The target was the DNA repair protein RecO from unclassified Elusimicrobiota.

Target sequence: MYHRLQALVLKTGVSAEADKTVLLFTREWGKVSAVVPGAKKIKAKLSAAAEPVLECDFSVYLKTPNARSRVTGVRILNGFSSLRSDWRRFCMAQHCSEICDALTMYNSENAMKYDLLGRTWELLEKAENPKRIVLAFTMRFLKLSGYSFLDYIKRGNLQTTRSVYDVLLKISTMSGEALDADEGMDDSILSEVESCLEGYLNLYLTRPLHSKKFMSKIAVMEKQLAAAN

Starting minibinder sequence: MSDDDEDDKEEEREEKEFNVEMLKQFMKMFAKNFVFSPESRKILKKFLKSLIKILFEDEDGDELKKIAEELLKELDEFLKER

Backbone model:
Amino acid sequence: MYHRLQALVLKTGVSAEADKTVLLFTREWGKVSAVVPGAKKIKAKLSAAAEPVLECDFSVYLKTPNARSRVTGVRILNGFSSLRSDWRRFCMAQHCSEICDALTMYNSENAMKYDLLGRTWELLEKAENPKRIVLAFTMRFLKLSGYSFLDYIKRGNLQTTRSVYDVLLKISTMSGEALDADEGMDDSILSEVESCLEGYLNLYLTRPLHSKKFMSKIAVMEKQLAAAN
Amino acid sequence: MSDDDEDDKEEEREEKEFNVEMLKQFMKMFAKNFVFSPESRKILKKFLKSLIKILFEDEDGDELKKIAEELLKELDEFLKER
């Protein structure tokens, strides 16, 4: 059975000695794992689809309804090339992919989650304040997953200052463009918001996200290089 | 007890795969912006070696050499295509 799926590529891996895998968040079928045949001898076209942070049309084959999907073709719809030229933004996009993976069941269609992730990657390409975009994604993805942070606070489970709560409200209600352009947002308040939102997110994670560990190691390296100068 | 060990090994594998993917994207980004000078190639290779040491600090020396050699070989091949 052949199918076409519009998908965001969340991550790649190697499952069998011979095959590469892709974790896809598809618009039609939700989260799906697929095999890319012959990936170790990567052919240019299928190899291009075996990278995270792409939006593609995938052609897949299933021998039976319960079989693992096999990639037979790919057409890139959006390569997010500006993200690939900025490794910090690429890591932020991967961070959002990790949240999507952690909070999404396999084979659970959710067009709102799909559109949120795809839109977030688009905004990250051009945002002047990409941290605001990541925080908005996190808040909204948690809400779409049934874990509204604002409701958690309203129930009295966490105390915040007025300043922190007002920023959380902006993050949850403003468009990405308006949030990016907001002139009243204080960096120290954003850091407090980030800390409490991460603490809340961690209640639903089984392990730390790899993007956070990666950025921590890079920050150490950057400090070491600055000190050597 | 062994269930915890299996989860730890899978997390380590996933972290390694994440870091390798990030390094590949860094190489592509650098190559697009600095490709056409022997000096920029040398700088990129030196920077990548530093990143590998930091990101894979917990790996043994033989594994570090394999990772570094594979990524530097991929960088050289990618730069030739440019």

All structures and binding outcomes described here were predicted by computation, and none was measured in an assay.

The first step made four changes in the binder's first helix: Phe18Ser + Gln25Phe + Met29Thr + Lys32Asn. On the target, Phe18 had rested against Gln94, His210, Ser211 and Phe214, while Gln25 had hydrogen-bonded to Glu51 and Arg84 and touched Phe90. Met29 had covered RecO's Arg84 through Trp87, and Lys32 had grazed Ser85. The variant ranked far worse than the start and could not be placed reliably on the target. Losing two large nonpolar side chains was a plausible cause, though no change was isolated. The start remained the working design.

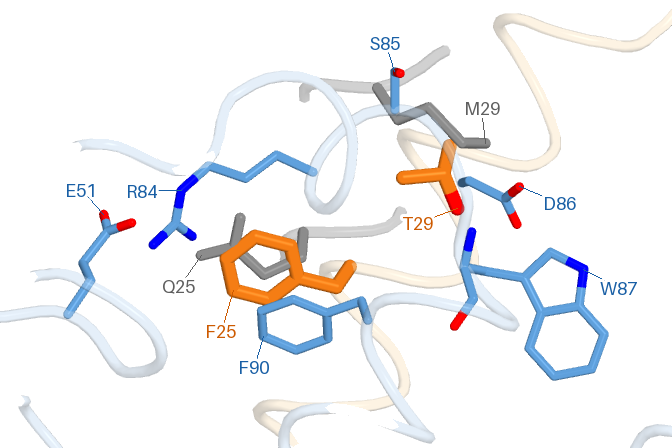
Met29Thr and Gln25Phe are shown with old side chains in gray, new ones in orange, and target residues including Glu51, Arg84, Trp87 and Phe90 in blue. Each close-up shows one of several predicted models, with close polar atoms joined by dashes; the text goes by what most predictions agree on, which may be fewer bonds.

Gln25Val, on its own, replaced the glutamine bonded to RecO's Glu51 and Arg84. It was predicted to be harmless, ranking about level, and was not kept. Valine lay against target Arg84, Trp87 and Phe90, and binder Lys28 lost its salt bridge to Glu51. Added nonpolar contact may have offset the lost polar bonds.

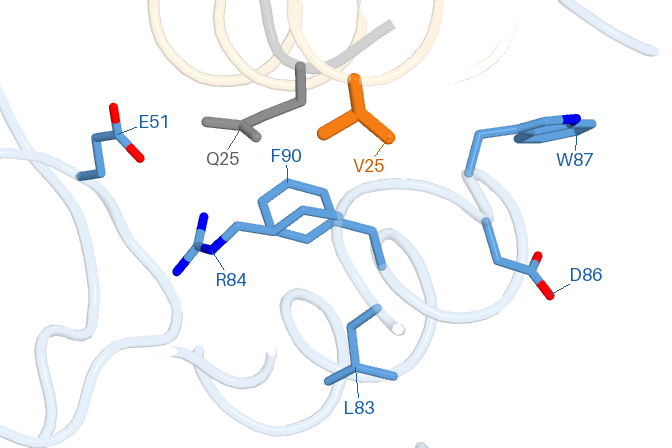
Gln25Val is shown among target residues including Glu51, Arg84, Trp87 and Phe90.

Glu11Tyr changed a first-helix residue that had leaned on target Arg207. It was predicted to strengthen binding and entered the working design. Tyrosine touched RecO's Arg207, Pro208 and His210 and hydrogen-bonded to the Pro208 backbone. Nearby salt bridges rearranged, with binder Asp8 taking up Arg207 and binder Glu14 moving to target Lys11. The broad ring and its hydroxyl probably suited this loop by offering both surface and a hydrogen bond.

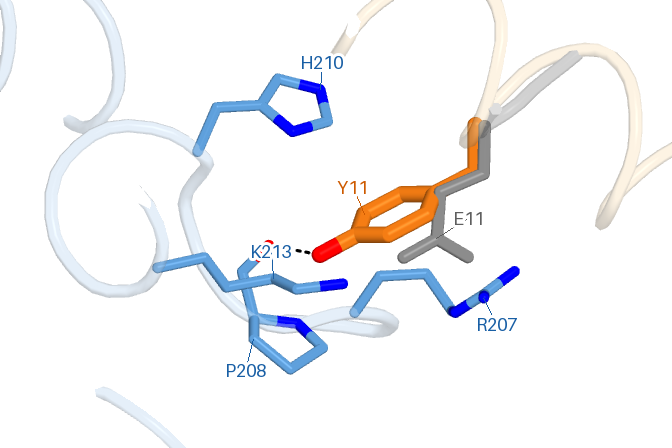
Glu11Tyr is shown with target Arg207, Pro208, His210 and Lys213.

In the second helix, Leu55Gln replaced a leucine lying against target Phe214 and Lys217. The result was inferior by the score and was dropped. Glutamine kept both neighbours and bonded to the Phe214 backbone, but binder Glu15 lost its salt bridge to Lys217. A polar amide was probably a poorer partner than leucine for an aromatic ring and the hydrocarbon stem of a lysine.

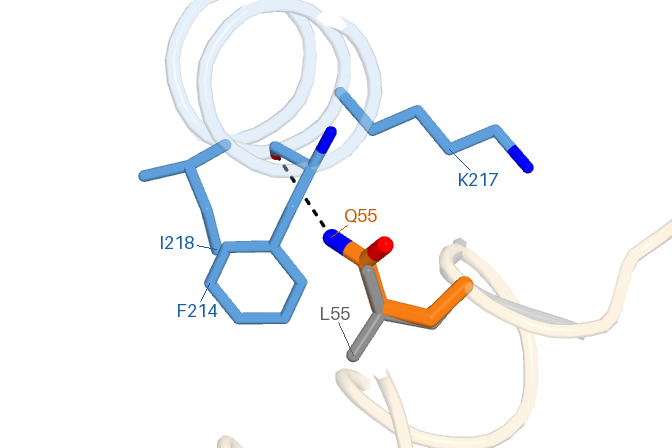
Leu55Gln is shown beside target Phe214, Lys217 and Ile218.

Ala68Phe enlarged a third-helix residue that had no lasting contact with RecO. It ranked better and was carried forward. Phenylalanine made no steady contact either, so the interface did not explain the gain, although improved packing within the binder was one possibility.

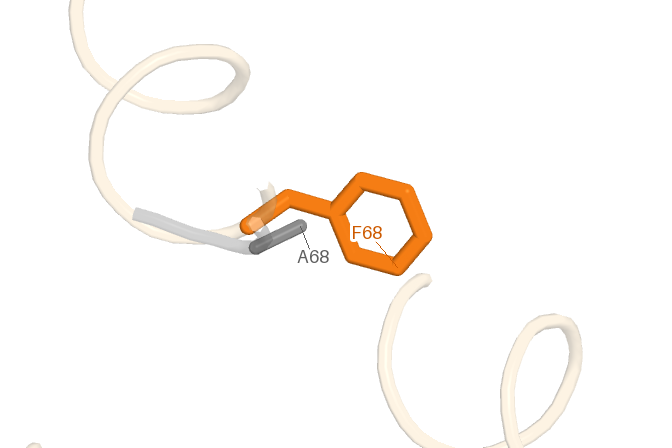
Ala68Phe is shown with no target residue near enough to draw.

Glu57Asp shortened a binder loop residue that had only brushed target Lys217. The ranking was essentially unchanged, and the working design kept glutamate. Aspartate formed a salt bridge with Lys217, but such a pair may be worth little where water competes for both charges.

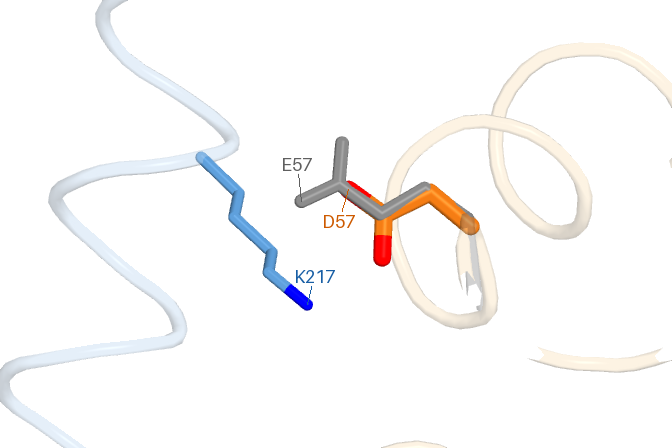
Glu57Asp is shown with target Lys217.

The next step combined Asp7Leu + Tyr11Phe + Leu51Arg + Glu57Arg. Asp7 had made a backbone hydrogen bond to target Arg207, and Tyr11 had bonded to Pro208. Leu51 had touched RecO's Trp87 and Met221, with Glu57 near Lys217. The set was predicted to weaken binding greatly and was discarded. Leu7 hardly reached Arg207, and Phe11 kept most ring contacts but lacked the hydrogen bond. Arg51 retained only Met221, Arg57 put a positive charge beside Lys217, and binder Asp8 lost its salt bridge. Repulsion and lost bonds may both have contributed.

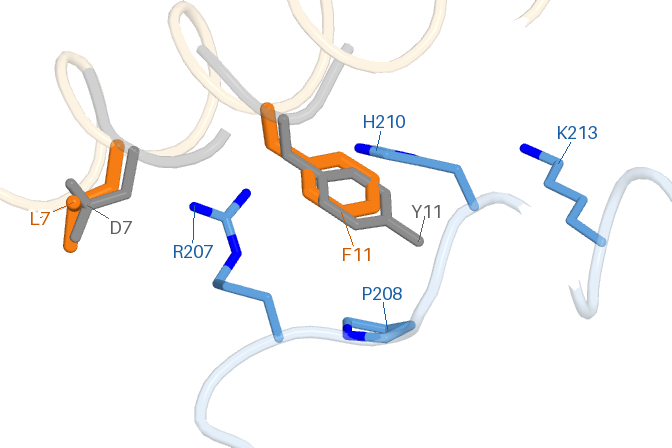
Tyr11Phe and Asp7Leu are shown with target Arg207, Pro208, His210 and Lys213.

Glu15Ala + Met22Ile + Lys28Arg + Ile54Thr followed. On RecO, Glu15 had paired with Lys213 and Lys217, and Met22 had nestled among Trp87, Phe90, Cys91 and Phe214. Lys28 had paired with target Glu51, and Ile54 had touched Lys217 and Met221. The combination ranked worse and was set aside. Ile22 kept methionine's partners, but Ala15 lost both salt bridges and Thr54 lost Lys217. Arg28 held Glu51 while approaching the target's like-charged Arg84. The cost could not be assigned to any one change.

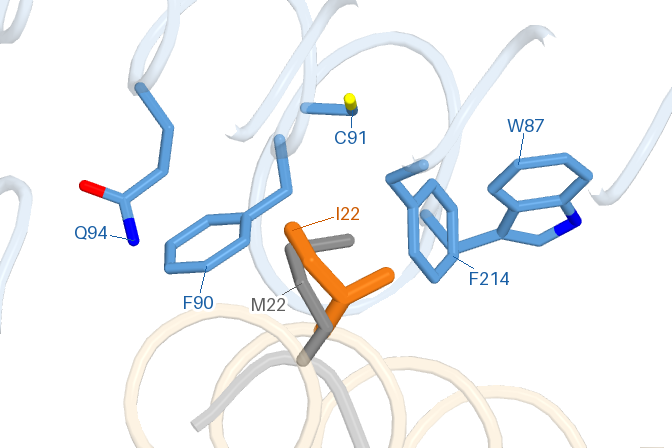
Met22Ile is shown with target Trp87, Phe90, Cys91, Gln94 and Phe214.

Asp5Thr altered a residue near the binder's amino terminus that made no steady target contact. It was neutral by the score and was not retained. Threonine also stayed clear of RecO, which probably explained the indifference.

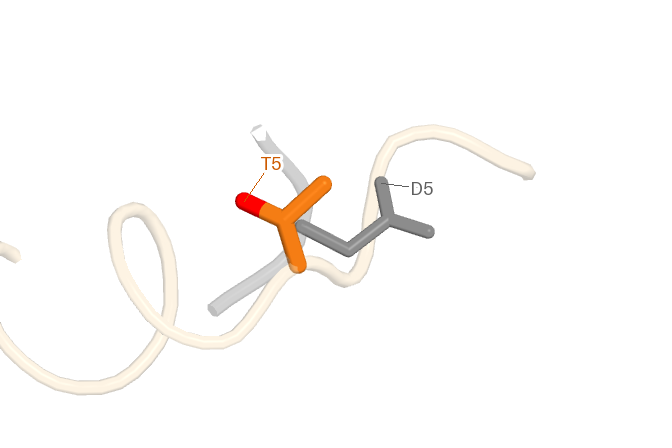
Asp5Thr is shown without target residues, none being close enough.

Glu15Leu replaced the glutamate that touched target His210 and paired with Lys213 and Lys217. It was predicted to be harmless, and the working design stayed as it was. Leucine still contacted His210 and Lys213, while binder Glu57 picked up Lys217. The charge at position 15 therefore seemed dispensable, perhaps because another acid could step in.

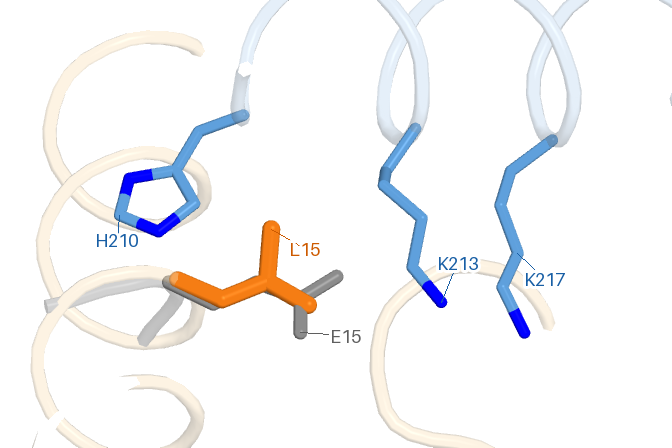
Glu15Leu is shown with target His210, Lys213 and Lys217.

Glu17Asn changed a first-helix residue that skimmed target Thr12, Gly13 and Val14. The variant ranked about the same and was not adopted. Asparagine made equally faint contact, suggesting that this edge of the interface contributed little.

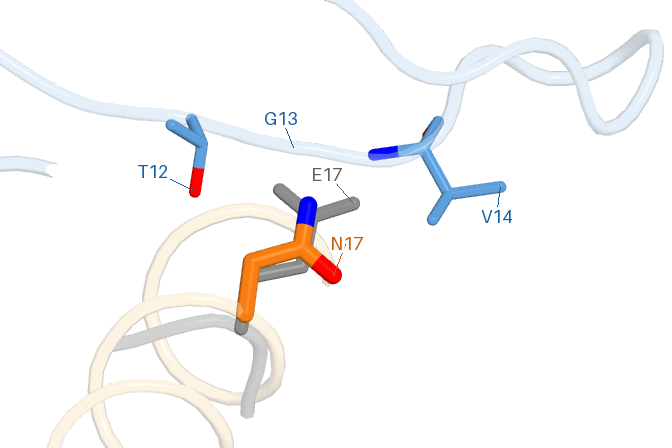
Glu17Asn is shown beside target Thr12, Gly13 and Val14.

Phe18Ala removed the ring seated among RecO's Gln94, His210, Ser211 and Phe214. This was predicted to be very harmful, and phenylalanine stayed. Alanine reached only His210, and new contacts from binder Asn19, Met22 and Phe47 did not compensate. As a single change, it gave direct grounds to infer that the ring was an anchor, filling space that a methyl group could not.

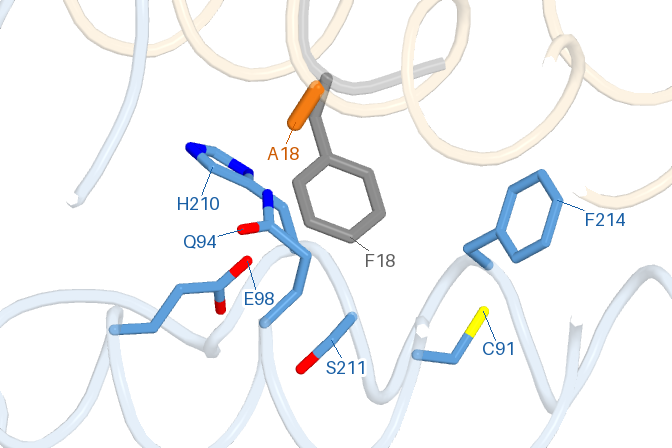
Phe18Ala is shown among target residues including Gln94, His210, Ser211 and Phe214.

Another step joined Glu14Asp + Glu17Arg + Phe26Lys + Leu55Lys. Glu14 had paired with target Lys11, and Glu17 had skimmed the adjoining strand. Phe26 had touched RecO's Trp87, and Leu55 its Phe214 and Lys217. The variant was far inferior by the score and was abandoned. No dependable binding arrangement emerged, so new contacts could not be read. Putting lysines on two nonpolar patches, one beside a target lysine, was a likely liability.

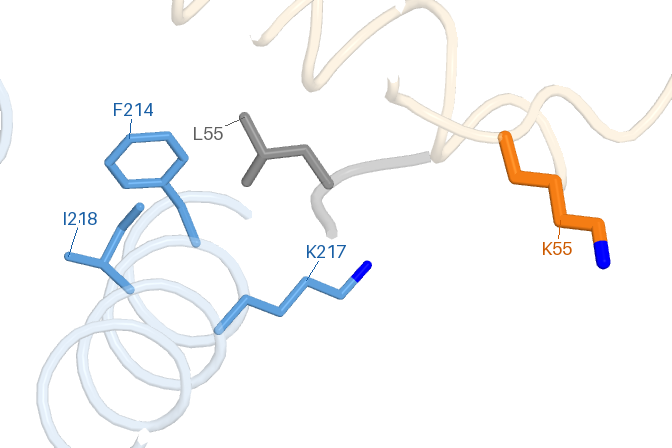
Leu55Lys is shown with target Phe214, Lys217 and Ile218, with the variant laid onto the earlier design's pose.

Next came Glu15Gln + Gln25Val + Phe26Met + Phe30Met. Glu15 had paired with target Lys213 and Lys217, Gln25 had met Glu51 and Phe90, and Phe26 had touched Trp87, while Phe30 had no steady partner on RecO. The set was predicted to be helpful and became the working design. Gln15 hydrogen-bonded to both the backbone and side chain of target His210. Val25 lay against Arg84, Trp87 and Phe90, Met26 kept Trp87, and Met30 remained off the interface. Binder Glu14 also gained a bond to His210 and Glu57 a salt bridge to Lys217, though Lys28 lost its own. The bonds around His210 offered a plausible explanation, but no change could be credited alone, and Gln25Val had earlier been neutral by itself.

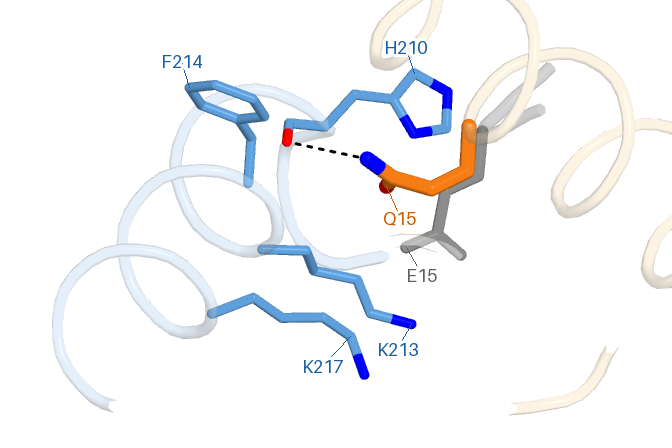
Glu15Gln is shown with target His210, Lys213, Phe214 and Lys217.

Glu14Asp + Glu21Asp + Leu51Phe + Leu55Gly involved both contacting helices. On the target, Glu14 had bonded to Lys11 and His210, Glu21 had grazed Pro52, Leu51 had touched Met221, and Leu55 had covered Phe214 and Lys217. The variant ranked far worse and was not kept. Asp14 held the salt bridge but lost the hydrogen bond, Asp21 settled against Pro52, and Phe51 added target Ile218. Gly55 made no lasting contact. Glycine both removes packing surface and tends to loosen helices, making it a reasonable but unproven suspect.

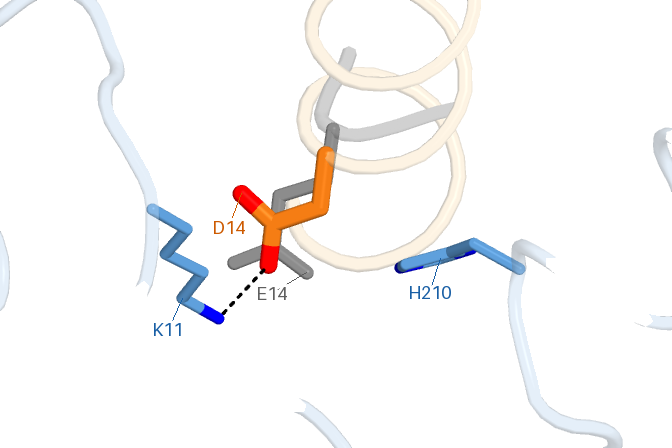
Glu14Asp is shown with target Lys11 and His210.

Gln15Leu + Phe18Glu + Met22Val + Met26Ile ran along one face of the first helix. Gln15 had bonded to target His210, Phe18 and Met22 had shared Phe214, and both methionines had touched Trp87. The changes were predicted to weaken binding sharply and were rejected. The binder shifted, with Glu18 pairing with target Lys11 and Ile26 moving onto Cys91, Phe214 and Ile218. Leu15 lost steady contact, Val22 kept little, and binder Tyr11 left Pro208 and His210. A charge in place of the anchoring ring may have driven the rearrangement.

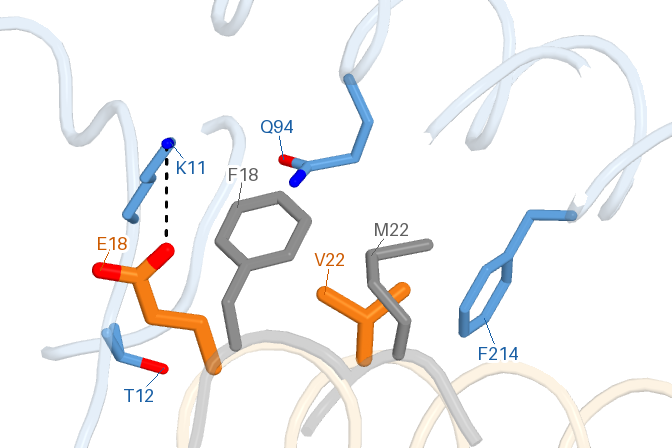
Phe18Glu and Met22Val are shown with target Lys11, Thr12, Gln94 and Phe214, with the old binder laid onto the new pose.

Glu21His replaced a first-helix residue in faint contact with target Pro52. It ranked about level with the working design and was not taken up. Histidine rested on RecO's Pro52 and Phe90, while binder Val25 lost contact with Arg84, so gain and loss may have cancelled.

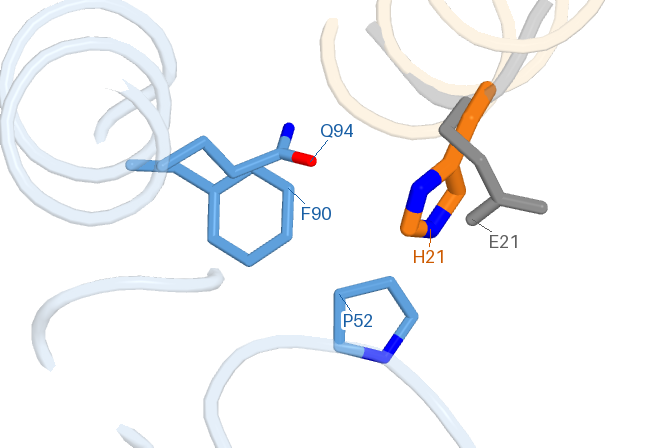
Glu21His is shown with target Pro52, Phe90 and Gln94.

The best design overall carried Glu11Tyr + Glu15Gln + Gln25Val + Phe26Met + Phe30Met + Ala68Phe. It ranked far better than the start, and its interface was predicted with confidence.

Final sequence: MSDDDEDDKEYEREQKEFNVEMLKVMMKMMAKNFVFSPESRKILKKFLKSLIKILFEDEDGDELKKIFEELLKELDEFLKER

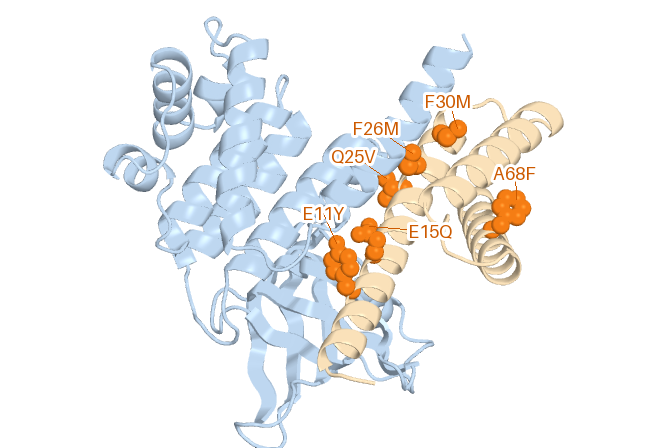
The whole final complex is shown with the target in pale blue, the binder in pale orange, and side chains that differ from the start as orange spheres.

Against this target, the predictions favored a nonpolar stripe along the binder's first helix. Its best-supported feature was the aromatic ring at position 18, set among RecO's Gln94, His210, Ser211 and Phe214. Binder Met22, Val25, Met26 and Met29 continued the stripe around target Trp87, although their individual importance was less certain. On the second helix, nonpolar Leu51, Ile54 and Leu55 covered target Phe214, Lys217 and Met221, with leucine preferred over glutamine at 55.

Beside this core, the predictions favored tyrosine at binder position 11, reaching the target's Pro208 backbone. The best design also placed Glu14 and Gln15 as hydrogen-bond partners for RecO's His210, and acids at 8, 14 and 57 opposite its Arg207, Lys11 and Lys217. Phenylalanine at binder position 68 was favored without steady target contact, whereas single changes at 5, 15, 17, 21, 25 and 57 made little difference. The clearest things to avoid were shrinking Phe18 and making Leu55 polar. On the weaker evidence of combined changes, the predictions also disfavored charges at binder positions 18, 26, 51 and 55, glycine at 55, and a positive side chain beside the target's Lys217.